The target is a DUF3253 domain-containing protein from Alphaproteobacteria: MSAEEAAILALIDTSHKGRTIDPTQVARAVYQGDQPDGWRRCLPAVRQAAIHLARTGQISIYRKGKPIDPNGFKGVYRLGKPVAMPDIQGAEPDADDGER

The starting binder is a nanobody, numbered sequentially like the target: EVQLVESGGGLVQPGGSLRLSCAASGFTIRNAVIGWFRQAPGQEREFVAAILVSGGITDYSDSAEGRFTISRDNAKNTVYLQMNSLKPEDTGVYFCARASGYRIRGPYDVWGQGTQVTVSS

Predicted structure:
């Protein structure tokens, strides 16, 4: 578990609002230097941590208030609690989807 | 072995202040979530505040927000709870604990023995 992953999990779990968080909050939390905008250098690692956590179902990545595919997205994003699919409880389709 | 030891409790009048300390041994707090809980007589333990130490990320219960401040000193391997504007309903045994993961609301798996805080006239 990286420092970036730990910070993401802690921030989304705080009791404020229950809304999505900005990746810059994560970068600022993990940055250990003293340069005024040095936290920007942490943003690539924050993005990779967010993708990893989203792929394992621990968070969701959001754009414009909606969850997005963590694979191959571009541009501005936010982080939040994982979204349960609105869905088909008790009748989960056992579709033939093959091995990936 | 892994231990947490609370200190700084005592008797204080309403409106007073206390600072609690949670000293850790057997692990570094730098990579941990440390929380404070309290238990009044006849009640369940309740969450008060927690911090992910490495990032300084904090959260508070509604009753603590605005009155209590959690902080850390990595060099002393210690987390603090500064309690201001104390009220009789803050009376109880205060425990610190380490979370088993990085979720700030828990679960928590290592507990101290507690320190008594009494707010009374």
């Amino acid at each position: 578990m990286s420092a970036e992953e730990a910070a993401i999990l802690a921030l989304i779990d705080t009791s404020h609002k229950g809304r999505t968080i900005d990746p810059t909050q994560v970068a600022r939390a993990v940055y250990q230097g003293d340069q005024p905008d040095g936290w920007r250098r942490c943003l690539p690692a924050v993005r990779q941590a967010a993708i990893h956590l989203a792929r394992t179902g621990q968070i969701s990545i959001y754009r414009k208030g909606k969850p997005i595919d963590p694979n191959g997205f571009k541009g501005v994003y936010r982080l939040g609690k994982p979204v349960a699919m609105p869905d088909i409880q008790g009748a989960e389709p056992d579709a033939d989807d093959g091995e990936r | 072995e892994v231990q947490l030891v609370e200190s700084g409790g005592g008797l204080v009048q309403p409106g007073g202040s206390l600072r609690l300390s949670c000293a850790a041994s057997g692990f570094t707090i730098r990579n941990a979530v440390i929380g404070w809980f309290r238990q009044a007589p006849g009640q369940e333990r309740e969450f008060v505040a927690a911090i992910l130490v490495s990032g300084g990320i904090t959260d508070y219960s509604d009753s603590a927000e605005g009155r209590f401040t959690i902080s850390r000193d990595n060099a002393k391997n210690t987390v603090y709870l500064q309690m201001n504007s104390l009220k009789p309903e803050d009376t109880g045994v205060y425990f610190c604990a380490r979370a088993s993961g990085y979720r700030i609301r828990g679960p928590y798996d290592v507990w101290g023995q507690g320190t008594q805080v009494t707010v009374s006239s």

All structures and binding effects here are computed, not measured, and may be mistaken.

The first design mutates the binder by Leu52His + Asp59Asn + Arg103Gly and is strongly disfavored by the calculation. In the starting nanobody, Leu52 lies against target Ala6, Ala7 and Ala10, Asp59 hydrogen-bonds to target Ser15, and Arg103 touches target Asp13. The mutant cannot be placed reliably, and no single mutation can be blamed. The starting design remains the incumbent, the best so far and the parent of the next design.

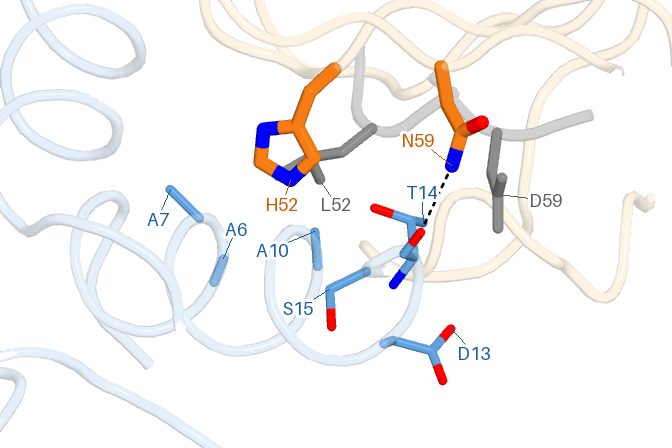
Leu52His + Asp59Asn, with old side chains gray, new ones orange, and target residues including Ala6, Ala10 and Ser15 blue. Each close-up shows one of several predicted models, with close polar atoms joined by dashes; a bond that most other predictions lack is treated as absent in the text.

Tyr102Val + Arg103Glu + Arg105His is predicted to bind far more weakly, with no dependable binding geometry. Binder Tyr102 covers target Met1, Ala6 and Leu9, while both arginines touch target Asp13. Valine may be too short for that patch, and glutamate may repel the aspartate.

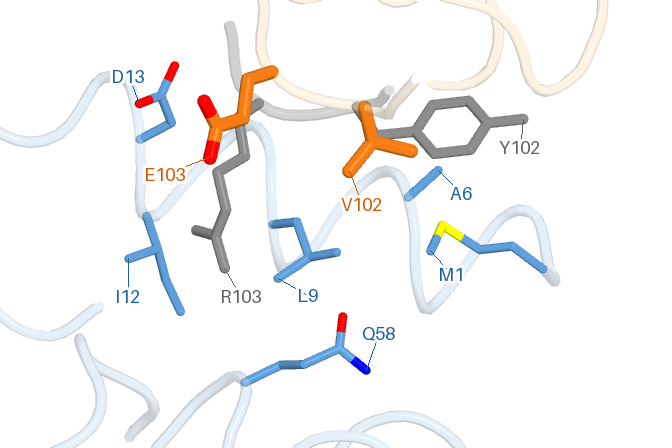
Tyr102Val + Arg103Glu with target Met1, Ala6, Leu9 and Asp13.

With Asp59His + Tyr102Trp, the design is heavily disfavored and its placement uncertain. Histidine may forfeit the aspartate's hydrogen bonds to target Ser15, and tryptophan may be too bulky for the tyrosine's site.

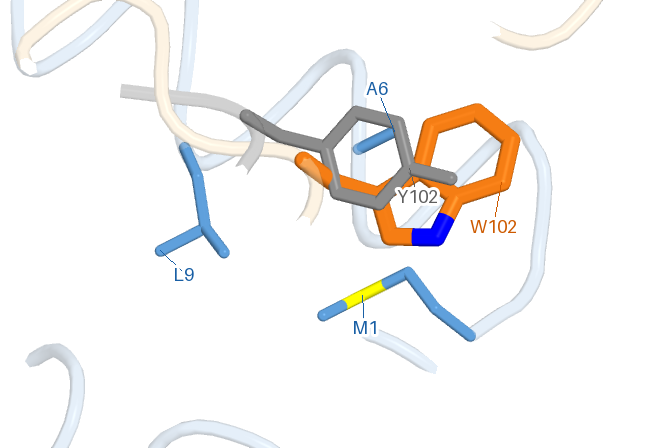
Tyr102Trp with target Met1, Ala6 and Leu9.

Ile104Leu + Arg105His is predicted to bind more tightly and becomes the incumbent. Binder residue 104 trades contact with target Thr14 for Ala10, a nonpolar partner suited to leucine. Histidine gives up the arginine's hydrogen bond to target Ser15, but both positions keep their backbone hydrogen bonds to target Asp13. Better packing is a plausible cause, though neither mutation is tested alone.

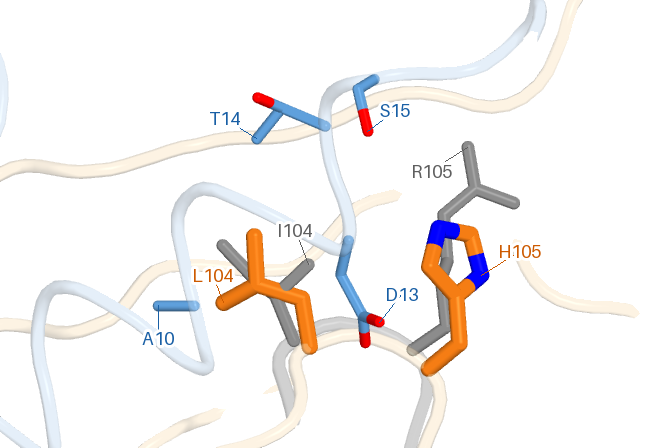
Ile104Leu + Arg105His with target Ala10, Asp13, Thr14 and Ser15.

For Ile57Gln + Thr58Gly, the prediction is much weaker binding, without a reliable complex. Binder Ile57 sits among target Ala7, Ala10, Leu11 and Ala29, a hydrophobic setting that probably suits an amide poorly. Binder Thr58 only grazes target Thr14, but glycine there could loosen the backbone.

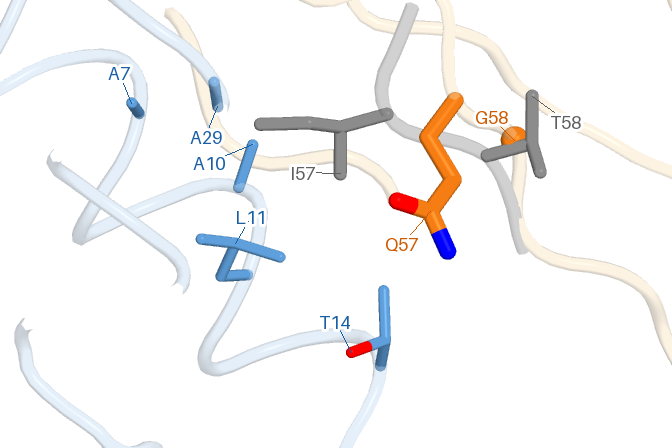
Ile57Gln + Thr58Gly overlaid on the incumbent's pose, with target Ala7, Ala10, Leu11, Thr14 and Ala29.

Ile57Val + Leu104Pro is strongly disfavored, and the calculation finds no trustworthy arrangement. Valine offers the hydrophobic patch less surface. Proline has no backbone NH and restricts the loop, so it may disrupt the hydrogen bond from binder residue 104 to target Asp13.

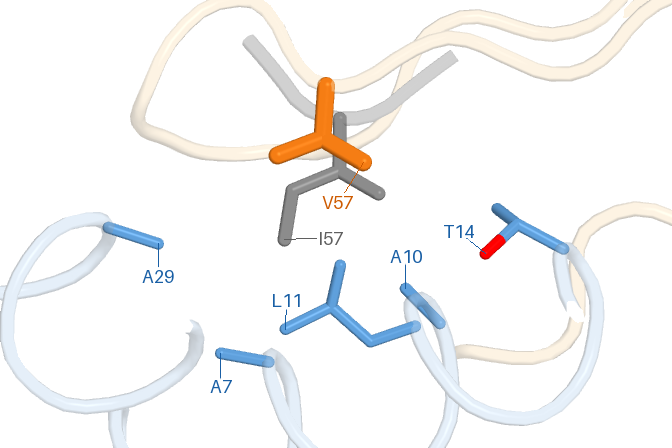
Ile57Val overlaid on the incumbent's pose, with target Ala7, Ala10, Leu11 and Ala29.

The single mutation Leu52Pro is predicted to bind far more weakly. The incumbent's leucine rests on target Ala6 and Ala10. Proline probably sacrifices that packing and distorts the binder's CDR2 loop, although the mutant's model is too uncertain to show this.

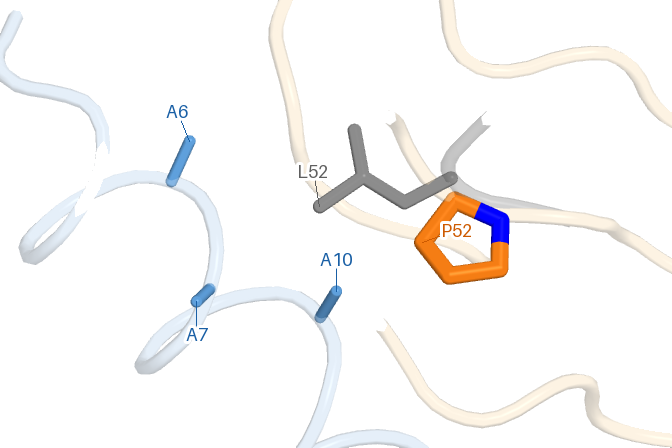
Leu52Pro overlaid on the incumbent's pose, with target Ala6, Ala7 and Ala10.

Arg103Asn is sharply disfavored by the calculation and leaves the binding mode unresolved. In the incumbent, Arg103 lies along target Leu9, forms a salt bridge with target Asp13 and hydrogen-bonds to the backbone of target Gln58. Short, neutral asparagine cannot form the salt bridge and probably lacks the reach for the rest.

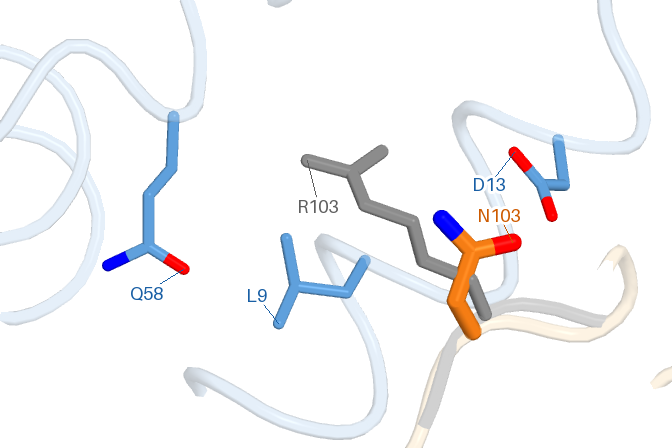
Arg103Asn overlaid on the incumbent's pose, with target Leu9, Asp13 and Gln58.

His105Tyr + Pro107Glu is favored by the calculation, and both mutations are carried forward. Tyrosine keeps the histidine's packing and backbone hydrogen bond with target Asp13, while binder residue 107 has no consistent target contact before or after. Binder Arg103 loses its hydrogen bond to target Gln58 and comes near the like-charged target Lys81. These contacts do not explain the gain.

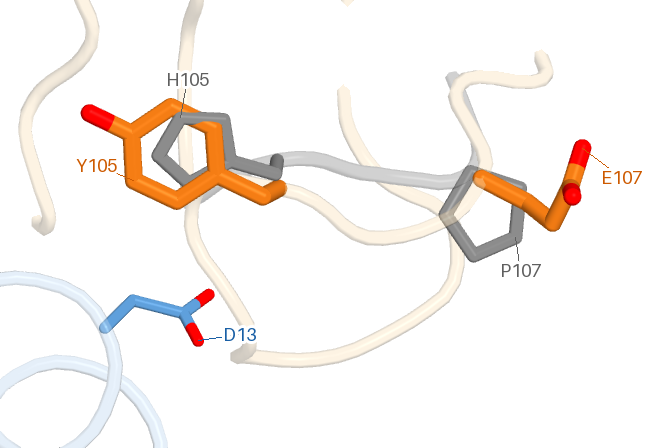
His105Tyr + Pro107Glu with target Asp13.

Gly55Phe is predicted to bind more tightly and takes over as incumbent. Glycine merely brushes target Ala29, whereas phenylalanine lies against target Ala3, Ala7 and Val30. The ring likely helps by burying more nonpolar helical surface beside the patch that binder Ile57 covers.

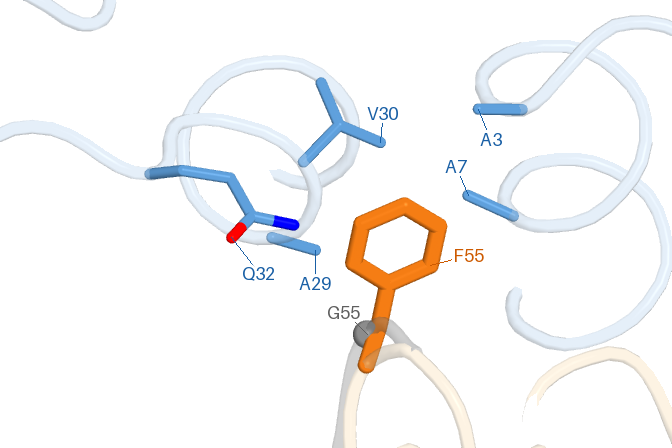
Gly55Phe with target Ala3, Ala7, Ala29 and Val30.

Ala32Lys + Ser54Val + Thr58Ile is favored, so all three mutations are kept. Binder positions 32 and 54 make no persistent contact in either form, and position 58 still only skims target Thr14. Binder Phe55 now also packs against target Ala29. This suggests an indirect adjustment of the loop, which cannot be assigned to any one mutation.

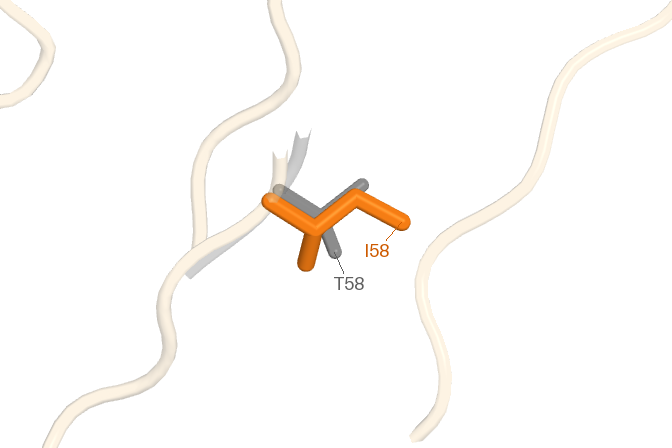
Thr58Ile, with no target residue near enough to draw.

With Lys32Ala + Phe55Leu, the binder is predicted to bind more weakly. Leucine retains target Ala7 and Val30 but loses Ala3 and Ala29. Reduced coverage is the likely cause, though the reversion at binder position 32, which has no stable target contact, may contribute.

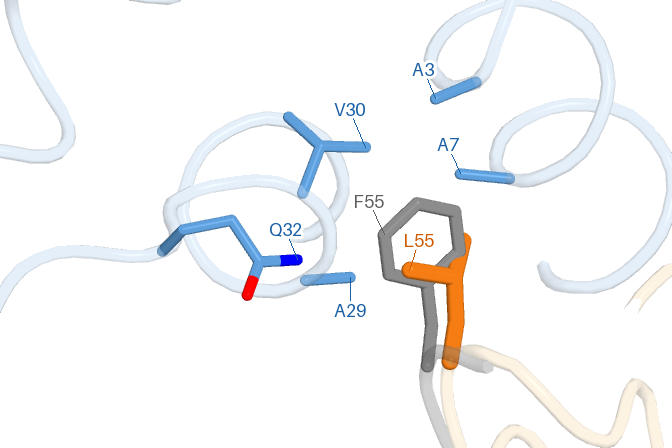
Phe55Leu with target Ala3, Ala7, Ala29 and Val30.

Leu104Ile + Glu107Pro, which restores two starting residues, is disfavored by the calculation. Isoleucine touches target Ala10 and Asp13 as leucine does and keeps the backbone hydrogen bond, while binder residue 107 still has no lasting partner on the target. The contacts leave the loss unexplained.

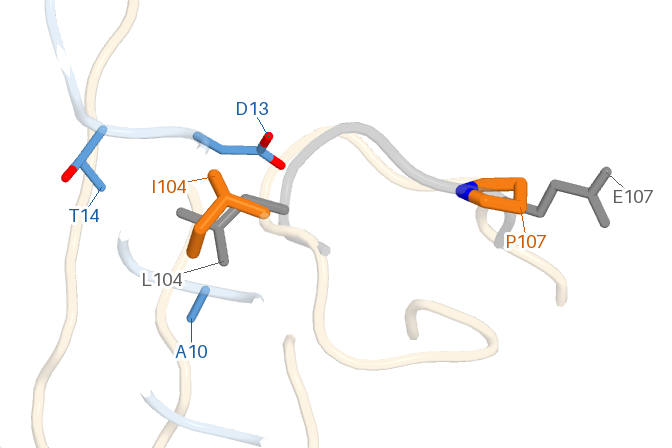
Leu104Ile + Glu107Pro with target Ala10, Asp13 and Thr14.

Arg30Ser + Tyr105Arg leaves predicted binding about unchanged, and the incumbent stays. Binder residue 30 makes no regular contact either way. Arginine at 105 meets target Asp13 as tyrosine does, which suggests that the backbone hydrogen bond matters more here than the choice of side chain.

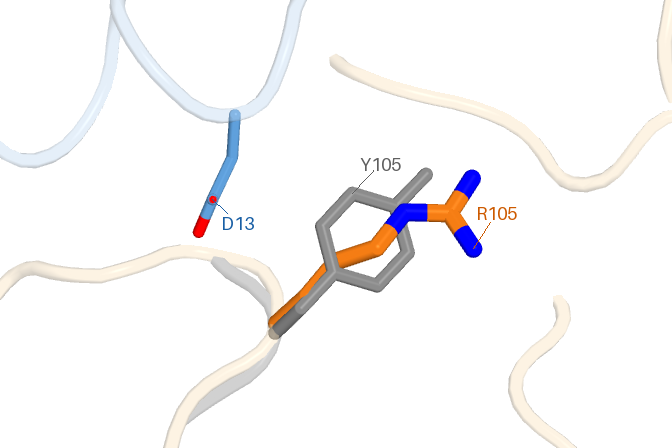
Tyr105Arg with target Asp13.

Leu52His + Arg103Trp is strongly disfavored and yields no credible complex. Histidine brings polar atoms to a position facing target Ala6 and Ala10. Tryptophan cannot replace the arginine's salt bridge to target Asp13, and it may fit poorly where the flexible chain lies along target Leu9 and Ile12.

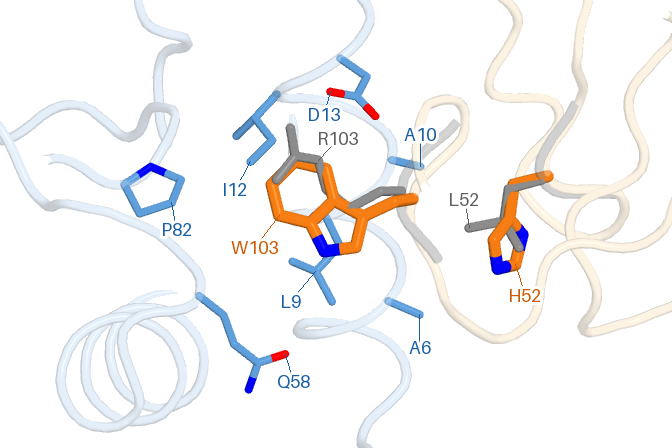
Leu52His + Arg103Trp overlaid on the incumbent's pose, with target Ala6, Leu9, Ala10, Ile12 and Asp13.

For Phe55Ile, predicted binding is far weaker. Isoleucine still reaches target Ala3, Ala7 and Ala29, losing only Val30, so the contacts hardly account for the size of the drop. A side chain that branches next to the backbone may suit this loop less well than a flat ring does.

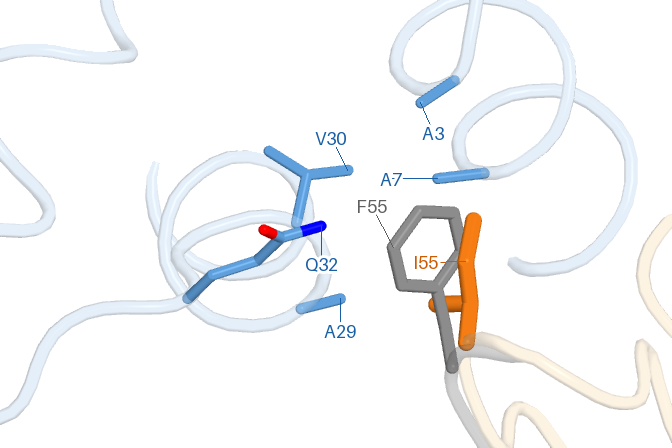
Phe55Ile with target Ala3, Ala7, Ala29 and Val30.

Phe55Ser + Ile57Val is heavily disfavored by the calculation. Serine keeps only target Ala29 among the ring's partners, and valine holds target Ala10 and Leu11 but loses Ala7 and Ala29. Together the smaller side chains probably leave much of the hydrophobic surface uncovered.

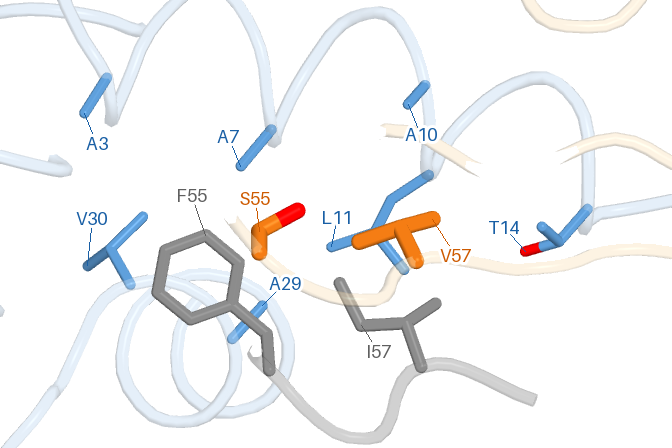
Phe55Ser + Ile57Val with target Ala3, Ala7, Ala10, Leu11, Ala29 and Val30.

The best design overall carries Ala32Lys + Ser54Val + Gly55Phe + Thr58Ile + Ile104Leu + Arg105Tyr + Pro107Glu and is predicted to bind far more tightly than the starting nanobody, with a confidently modelled interface. Its sequence is: EVQLVESGGGLVQPGGSLRLSCAASGFTIRNKVIGWFRQAPGQEREFVAAILVVFGIIDYSDSAEGRFTISRDNAKNTVYLQMNSLKPEDTGVYFCARASGYRLYGEYDVWGQGTQVTVSS

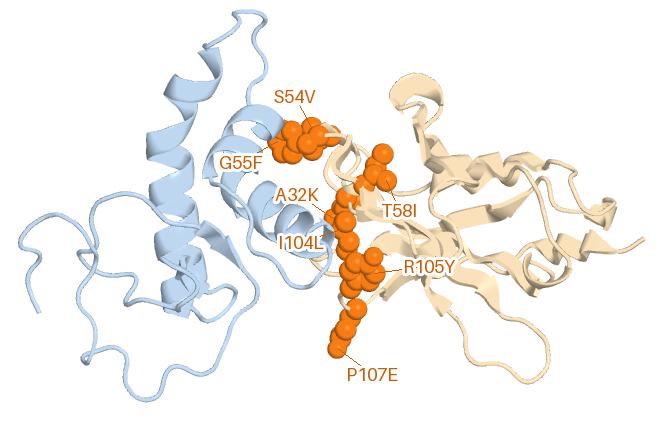
The final complex, with the target pale blue, the binder pale orange, and side chains that differ from the start as orange spheres.

Against this target, the predictions favor a binder that covers the alanine-rich helical surface with hydrophobic side chains. CDR2 does this with Leu52, Phe55 and Ile57, while Asp59 rests against target Thr14. The clearest preference is at binder position 55, where phenylalanine is favored over both glycine and isoleucine in single mutations.

The predictions also favor a CDR3 that engages target Asp13, through a salt bridge from the long, positive Arg103 and backbone hydrogen bonds from residues 104 and 105. Leucine is the residue retained at 104, and 105 accommodates tyrosine, arginine or histidine. Binder Tyr102 adds aromatic packing against target Met1, Ala6 and Leu9.

The calculation disfavors proline at binder position 52 and asparagine at 103. Designs with polar residues at 52, 55 or 57, valine at 57, proline at 104, or the other tested replacements of Asp59, Tyr102 and Arg103 are disfavored too, although that evidence comes from combined mutations and is less certain for any one position.